The starting design was an 89-residue helical minibinder directed at signal peptidase I from Pseudomonadota. It lay along the target's N-terminal helix and reached onto the strands beyond.

Target sequence: MNWQWLVMLGAGGIAAFLFRRYVGFVIRVHAHSMWPTLRSGQLLFTRSILHGHRIRHGDIAVVQSAELGQRVVKRILGLPGDRLVLDSGGLVRNGEQLTEPYVVHAGDTSGSWLVPEGHCFLLGDNRAASSDSRSWKQSFTPLEAILGRVRARRL

Starting design: SKMYAILFFLFFLLDYIFQFLIDQNESEELLLKVYEDMQKLAKKLAKENGISEEEYEEMLEALKFQYKLQLKRYRKAMKEKKKEKKKNQ

This is the structural model for those sequences.
């Protein structure tokens, strides 16, 4: 076996791993929790979080969910220190009413949360049909569980 | 050498695509289809870069070696996912 192409095999594999870790990866949406923003079957390029990009309110993230044992796609509505109040009138963050045009089916869940340090609060855009921070046993997701930010179409 | 540059690119691409297929729980048949498409790409790149027939056969053997390794990786990953899913039931 030619030793030199074995080196290229190793280098190619390392480069692929580093590209996924530092640049991005592709996912396919399997659920309806982000409808109408994302549709089931849709392929999405996900930029890796590790490459210096800070997450922001409203980002759509791919998250490794320890509670569900799988990757999920949700919108980040709460960051460390945020106070969130959700009722029939919508979502209030730090005393400010959010405009959420992406929410078509609001559902009937209500609640109040204070996001702890090192964690985030996640909601699906399909509020009526999303399993998210409102109902999870652990309401807050560690920031290190965020794998990447989905490149969403801008409105 | 042009052969080694082409091989690096093909190894990167195949590894990257296989990991995507693992992450999406795609079927083993699709892995074979991707490998066959990589052979077609290798043929095209070899022709475009004046790769000798002897070097081209070496490239095909290298891709086959990688495919066998990646198939083992895929089967192990699918087995671990089934084990984890059963545990969570």

The binder's first helix supplied most of the interface. Tyr4, Leu7, Phe8, Phe11 and Phe12 lined the target helix, while Phe20, Asp23, Gln24 and the loop residue Glu26 met the strand region. The binder's third helix closed in around the target's Trp5 and Leu9. All structures and binding effects described here are a computational model's estimates, and none was measured. Each variant was compared with the template, meaning the best design up to that point.

## Variant 1: Phe8 to Lys

The binder's Phe8, which rested on Met8, Ala11, Gly12 and Ala15 of the target helix, was changed to Lys. In terms of predicted binding, this was a large step backward from the template. The model could not place the variant reliably. Gly and Ala leave a shallow, nonpolar surface that suits a flat ring, and Lys probably covered it poorly while bringing an unpaired charge.

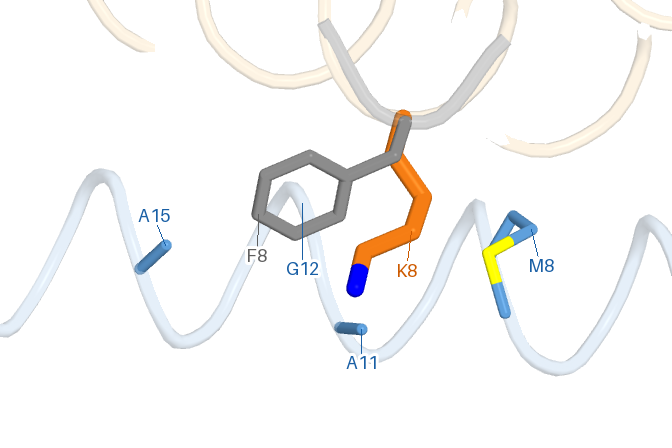
Phe8 to Lys, laid onto the template's pose, with the old side chain gray, the new one orange and the target's Met8, Ala11, Gly12 and Ala15 blue. These views use one predicted model apiece and draw its polar contacts as dashes; some don't hold up in repeat predictions, and the text doesn't count them.

## Variant 2: Leu7 to Ile and Ala62 to Met

Leu7 became Ile and Ala62 became Met. From separate binder helices, both original residues touched the target's Trp5. The pair was evaluated for its effect on binding, and the prediction was unfavorable. No dependable binding arrangement emerged. A reshaped side chain on one side of the indole or a longer one on the other may have spoiled the fit, but the effects could not be separated.

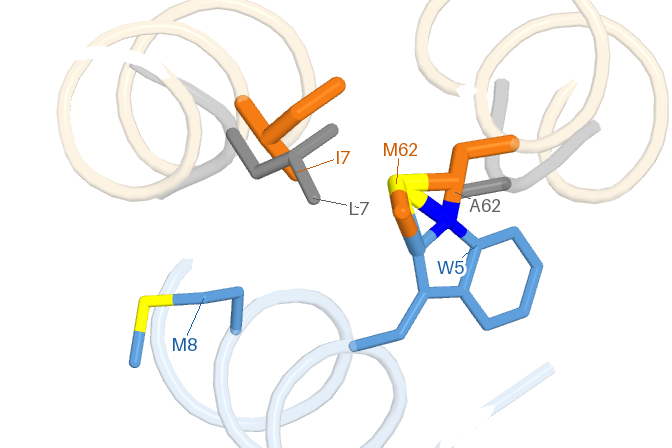
Leu7 to Ile and Ala62 to Met, with the target's Trp5 and Met8.

## Variant 3: Phe65 to Ile

Phe65, in the binder's third helix, spanned the target's Met1, Trp5, Leu6 and Leu9. With Ile in its place, binding was expected to be poorer. The variant's position on the target was uncertain. Ile is hydrophobic too, so the likely shortfall was the reach and breadth of the ring.

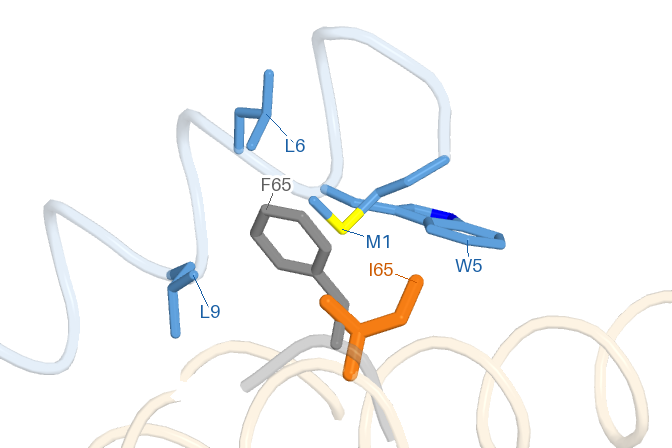
Phe65 to Ile, with the target's Met1, Trp5, Leu6 and Leu9.

## Variant 4: Phe8 to Leu and Glu58 to Arg

Phe8, over the target's patch from Met8 to Ala15, became Leu. Glu58, which hydrogen-bonded to the target's Asn2 and leaned on its Trp5, became Arg. Binding was modelled for the pair, which hurt it severely. The complex was too uncertain to yield contacts. Reduced coverage at position 8 and a longer, oppositely charged residue at position 58 were both plausible causes.

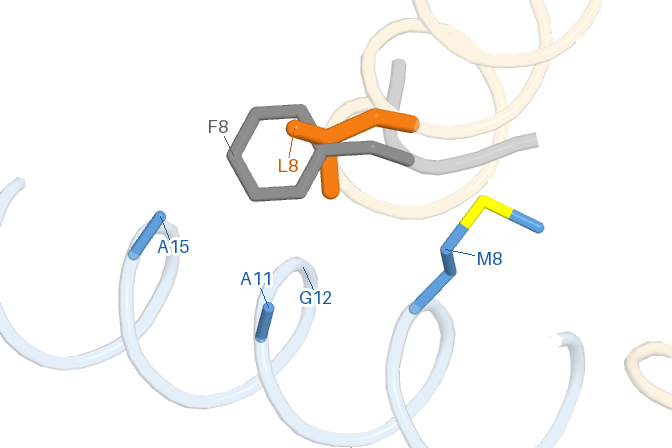
Phe8 to Leu, with the target's Met8, Ala11, Gly12 and Ala15.

## Variant 5: Gln66 to Leu

The binder's Gln66, which lay against the target's Leu9, was replaced by Leu. This variant was predicted to be a weaker binder than the template, and it found no well-defined placement. Pairing one leucine with another might have seemed chemically apt, and the original contact did not explain the loss.

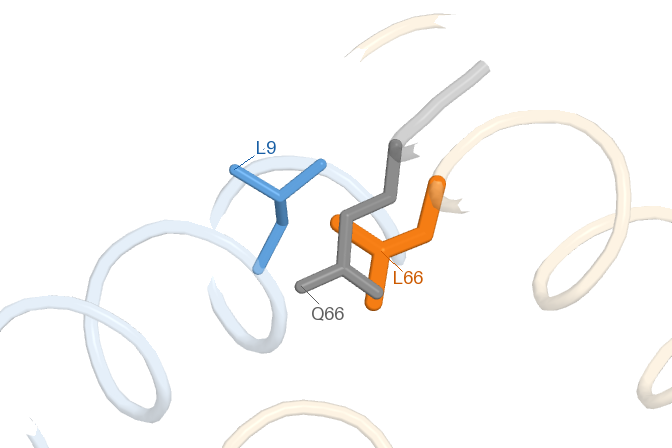
Gln66 to Leu, beside the target's Leu9.

## Variant 6: Leu7 to Ile and Glu26 to Asp

Leu7, against the target's Trp5, became Ile, and Glu26, salt-bridged to the target's Arg28, became Asp. For computed binding, this was a step back from the template. How the variant would sit remained unresolved. Ile branches closer to the backbone than Leu, and Asp is shorter than Glu, so either could have displaced a contact. Both variants containing Ile7 had fared worse, but neither tested it alone.

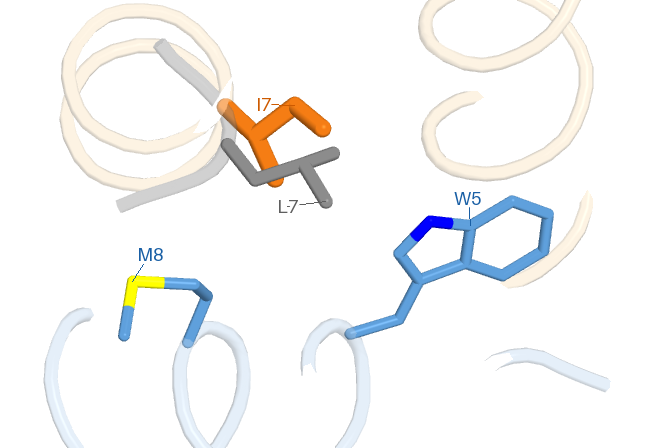
Leu7 to Ile, with the target's Trp5 and Met8.

## Variant 7: Ala62 to Pro

Ala62, tucked against the target's Trp5 from the binder's third helix, was changed to Pro. The predicted effect on binding was strongly unfavorable, and no credible complex was obtained. Pro lacks the backbone NH that a helix needs for hydrogen bonding, and it probably distorted the segment carrying the binder's Glu58, Phe65 and Gln66.

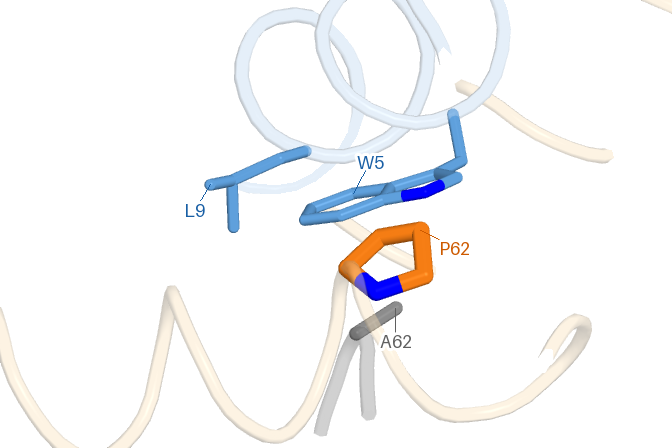
Ala62 to Pro, laid onto the template's pose, with the target's Trp5 and Leu9.

## Variant 8: Gln66 to Met

Gln66, the binder's polar neighbor of the target's Leu9, was changed to Met. With this edit, the model suggested that binding would be poorer. Met66 still touched Leu9, and the binder's Leu69 joined it there, so the contacts did not account for the decline. Since Leu had also fared worse, this position may have suited a polar end group better than extra hydrophobicity.

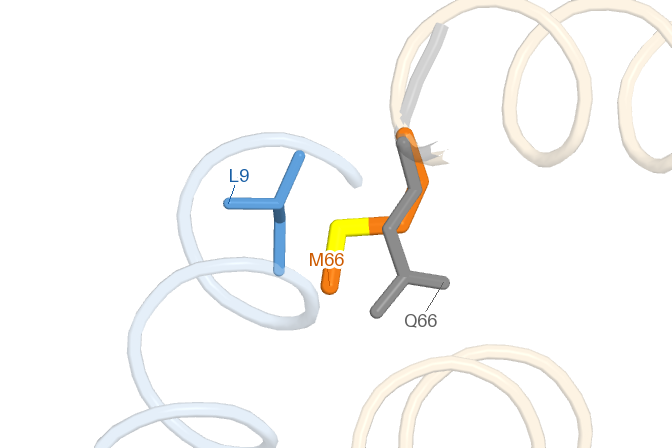
Gln66 to Met, beside the target's Leu9.

## Variant 9: Phe11 to Thr

The binder's Phe11 nestled among the target's Trp5, Met8 and Leu9, and it was replaced by Thr. The edit hurt binding in the calculation, which left the docking geometry in doubt. Small and partly polar, Thr probably could not fill the space between these bulky hydrophobic side chains.

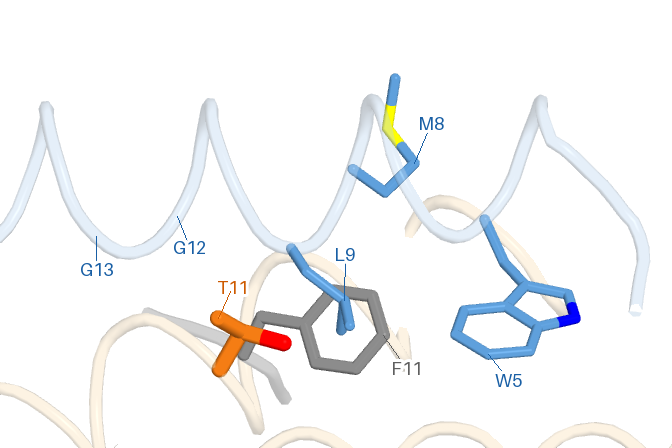
Phe11 to Thr, with the target's Trp5, Met8, Leu9, Gly12 and Gly13.

## Variant 10: Leu7 to Asp

Leu7, one of the binder residues surrounding the target's Trp5, was changed to Asp. The variant was a far weaker binder than the template by prediction, with no trustworthy orientation on the target. Asp presumably gave up the nonpolar contact and put a carboxylate where it would be costly to shield from water. It also favors helices less than Leu does.

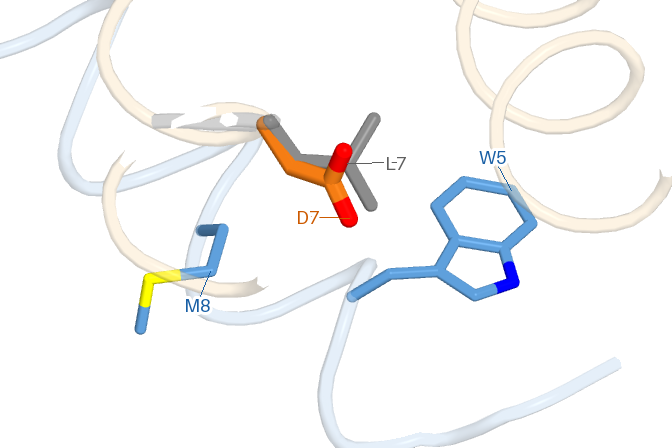
Leu7 to Asp, laid onto the template's pose, with the target's Trp5 and Met8.

## Variant 11: Asp23 to Tyr

The binder's Asp23, which formed salt bridges with the target's Arg20 and Arg71, became Tyr. In modelled binding, this was a major retreat from the template. The variant did not settle convincingly on the target. The likely reason was that a bulky, neutral ring replaced a compact negative charge in a positively charged spot.

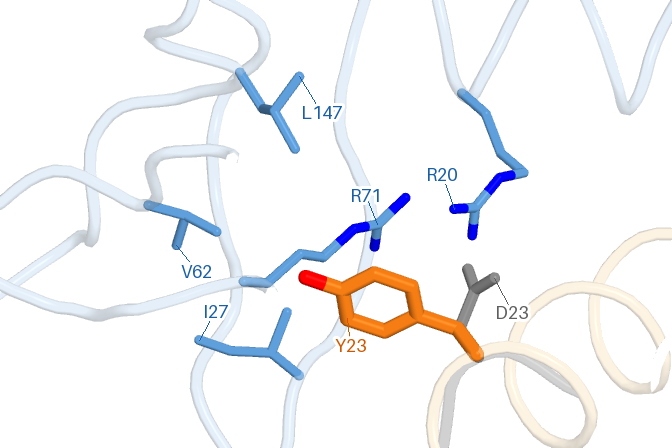
Asp23 to Tyr, laid onto the template's pose, with target residues including Arg20, Ile27 and Arg71.

## Variant 12: Phe12 to Ile and Asp23 to Phe

Phe12, which covered the target's Gly12, Ala15, Ala16 and Phe19, became Ile. Asp23, the partner of the target's Arg20 and Arg71, became Phe. The computed verdict on binding was strongly unfavorable, and no reliable contacts could be read. Given the result with Tyr23, losing the carboxylate might have been enough, so the cost of Ile12 remained unknown.

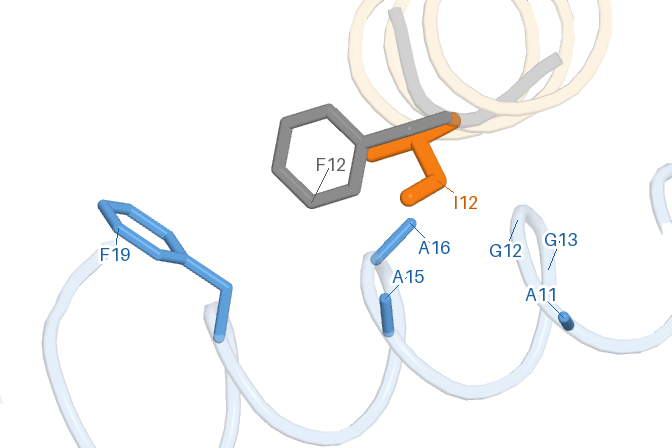
Phe12 to Ile, laid onto the template's pose, with target residues including Gly12, Ala15, Ala16 and Phe19.

## Variant 13: Glu58 to Phe

The binder's Glu58, which touched the target's Asn2 and Trp5, was replaced by Phe. Binding was then expected to be much poorer, and the model gave no clear placement. Phe could not keep the hydrogen bond to Asn2 and may have crowded Trp5. Like Arg in the earlier paired edit, it also removed a negative charge near the target's N-terminus, which may have mattered.

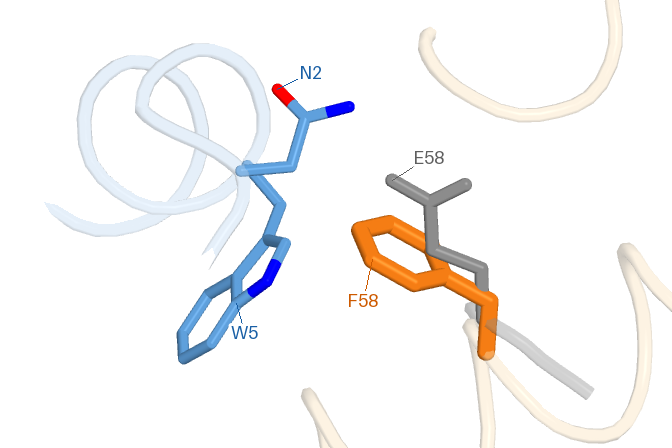
Glu58 to Phe, with the target's Asn2 and Trp5.

## Variant 14: Asp15 to Lys

The binder's Asp15, which sat close against the target's Gly13 and Ala16, was changed to Lys. When binding was computed, the edit hurt it badly. The bound geometry could not be established. A long side chain may have fitted poorly where the helices approached closely, and its positive charge may have been repelled by the target's Arg20, a turn farther along.

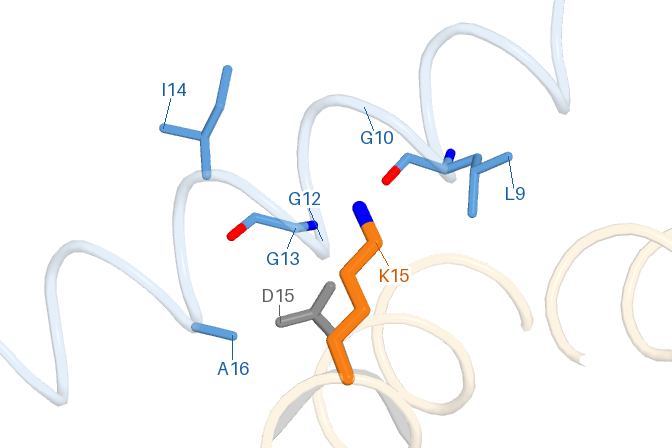
Asp15 to Lys, laid onto the template's pose, with target residues including Gly12, Gly13 and Ala16.

## Variant 15: Tyr16 to Phe and Asp37 to Ala

Tyr16 became Phe and Asp37 became Ala. Tyr16 had rested on the target's Ala16, Phe19 and Arg20 and hydrogen-bonded to the backbone of its Gly24. Asp37, in the binder's second helix, had no persistent target contact. This variant was predicted to be a stronger binder than the template, and both edits were carried forward.

Phe16 stayed against Phe19 and Arg20, without the Ala16 contact or the hydrogen bond, and Ala37 remained off the interface. The target's Arg20 now formed its salt bridge with the binder's Asp15 instead of Asp23, and the binder's Phe8 lost touch with the target's Met8. Removing the hydroxyl may have let the ring and nearby charges settle better, or Ala may have steadied its helix. Neither edit could be credited alone.

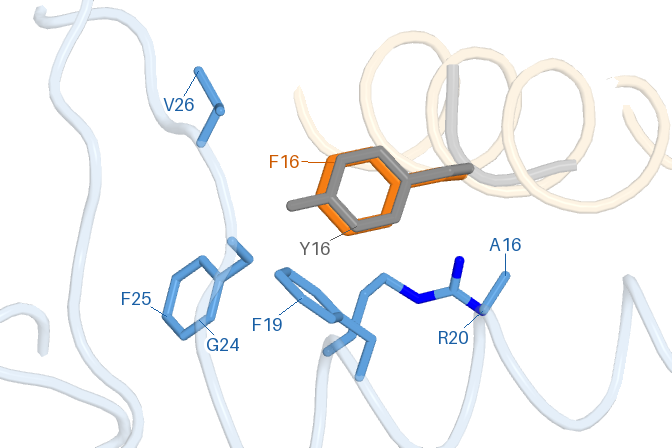
Tyr16 to Phe, with the target's Ala16, Phe19, Arg20, Gly24, Phe25 and Val26.

## Variant 16: Leu31 to Thr

On the new template, Leu31 was changed to Thr. It lay in the binder's second helix and made no lasting contact with the target. In terms of predicted binding, the edit was an improvement, and this variant became the template. Thr31 did not engage the target either, so contacts offered no explanation. An indirect effect on the binder's own helix packing was possible.

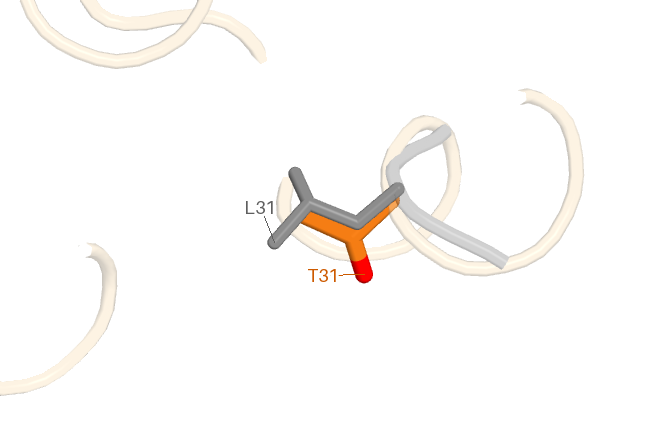
Leu31 to Thr, with no target residue near enough to be drawn.

## Variant 17: Glu26 to Gln

The binder's Glu26, which reached from its loop to form a salt bridge with the target's Arg28, became Gln. The edit was assessed for binding, and the forecast was unfavorable. Gln26 only grazed the target's Arg28 and His30. Because Gln is nearly the same size as Glu, the missing charge was the likely cause.

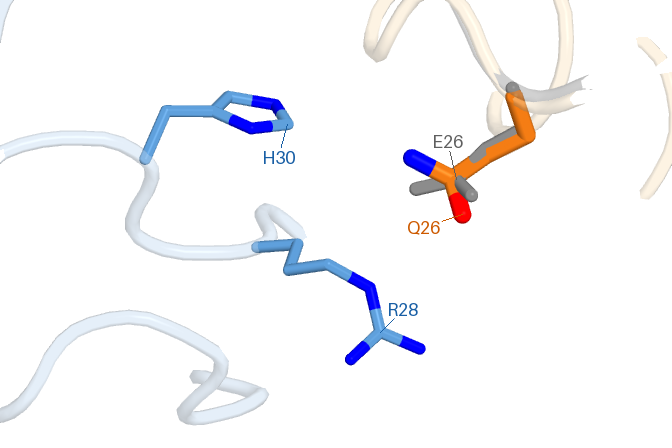
Glu26 to Gln, with the target's Arg28 and His30.

## The resulting design

The best design overall was variant 16, which carried Tyr16 to Phe, Leu31 to Thr and Asp37 to Ala.

Final design: SKMYAILFFLFFLLDFIFQFLIDQNESEELTLKVYEAMQKLAKKLAKENGISEEEYEEMLEALKFQYKLQLKRYRKAMKEKKKEKKKNQ

Its predicted binding was far better than that of the starting design, and its interface was modelled with confidence. The binder's Phe8 again touched the target's Met8, and Phe16 also reached the target's Phe25. The hydrogen bonds to the target's Asn2 were gone, suggesting that they were dispensable. One possible liability was the binder's Arg73, which lay near the like charge of the target's Arg20.

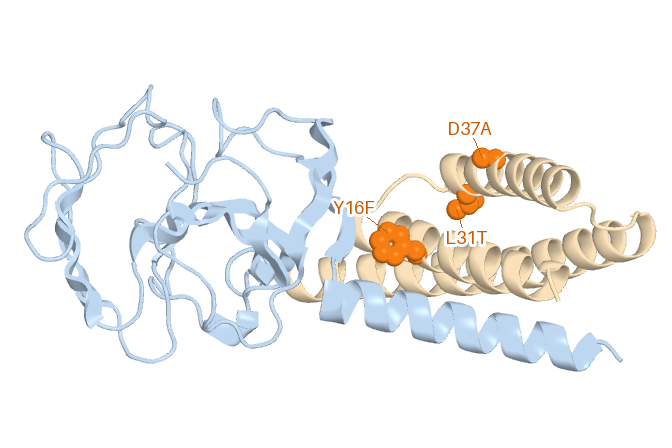
The final complex, with the target pale blue, the binder pale orange and the side chains that differ from the start as orange spheres.

## What the target wants from a binder

Along the target helix, the predictions favored broad nonpolar coverage: Phe at binder position 8 over the small Ala and Gly residues, and Phe at 11 and 65 against Trp5 and Leu9. The binder's Leu7, Glu58 and Ala62 completed the enclosure of Trp5, and Gln was preferred to Leu or Met at 66. Its Tyr4, Phe12, Gln19, Phe20 and Gln24 also held contacts throughout, though none was tested alone.

Toward the strands, the predictions favored acidic binder residues, with Asp15 facing the target's Arg20, Asp23 its Arg71 and Glu26 its Arg28. Phe served at binder position 16 when accompanied by Ala37, and Thr31 helped from outside the interface.

The predictions argued against putting charges on the nonpolar face, shrinking its aromatic side chains, placing Pro in the third helix, and neutralizing or reversing the interface acids. Added hydrophobicity at the polar margins brought no predicted gain.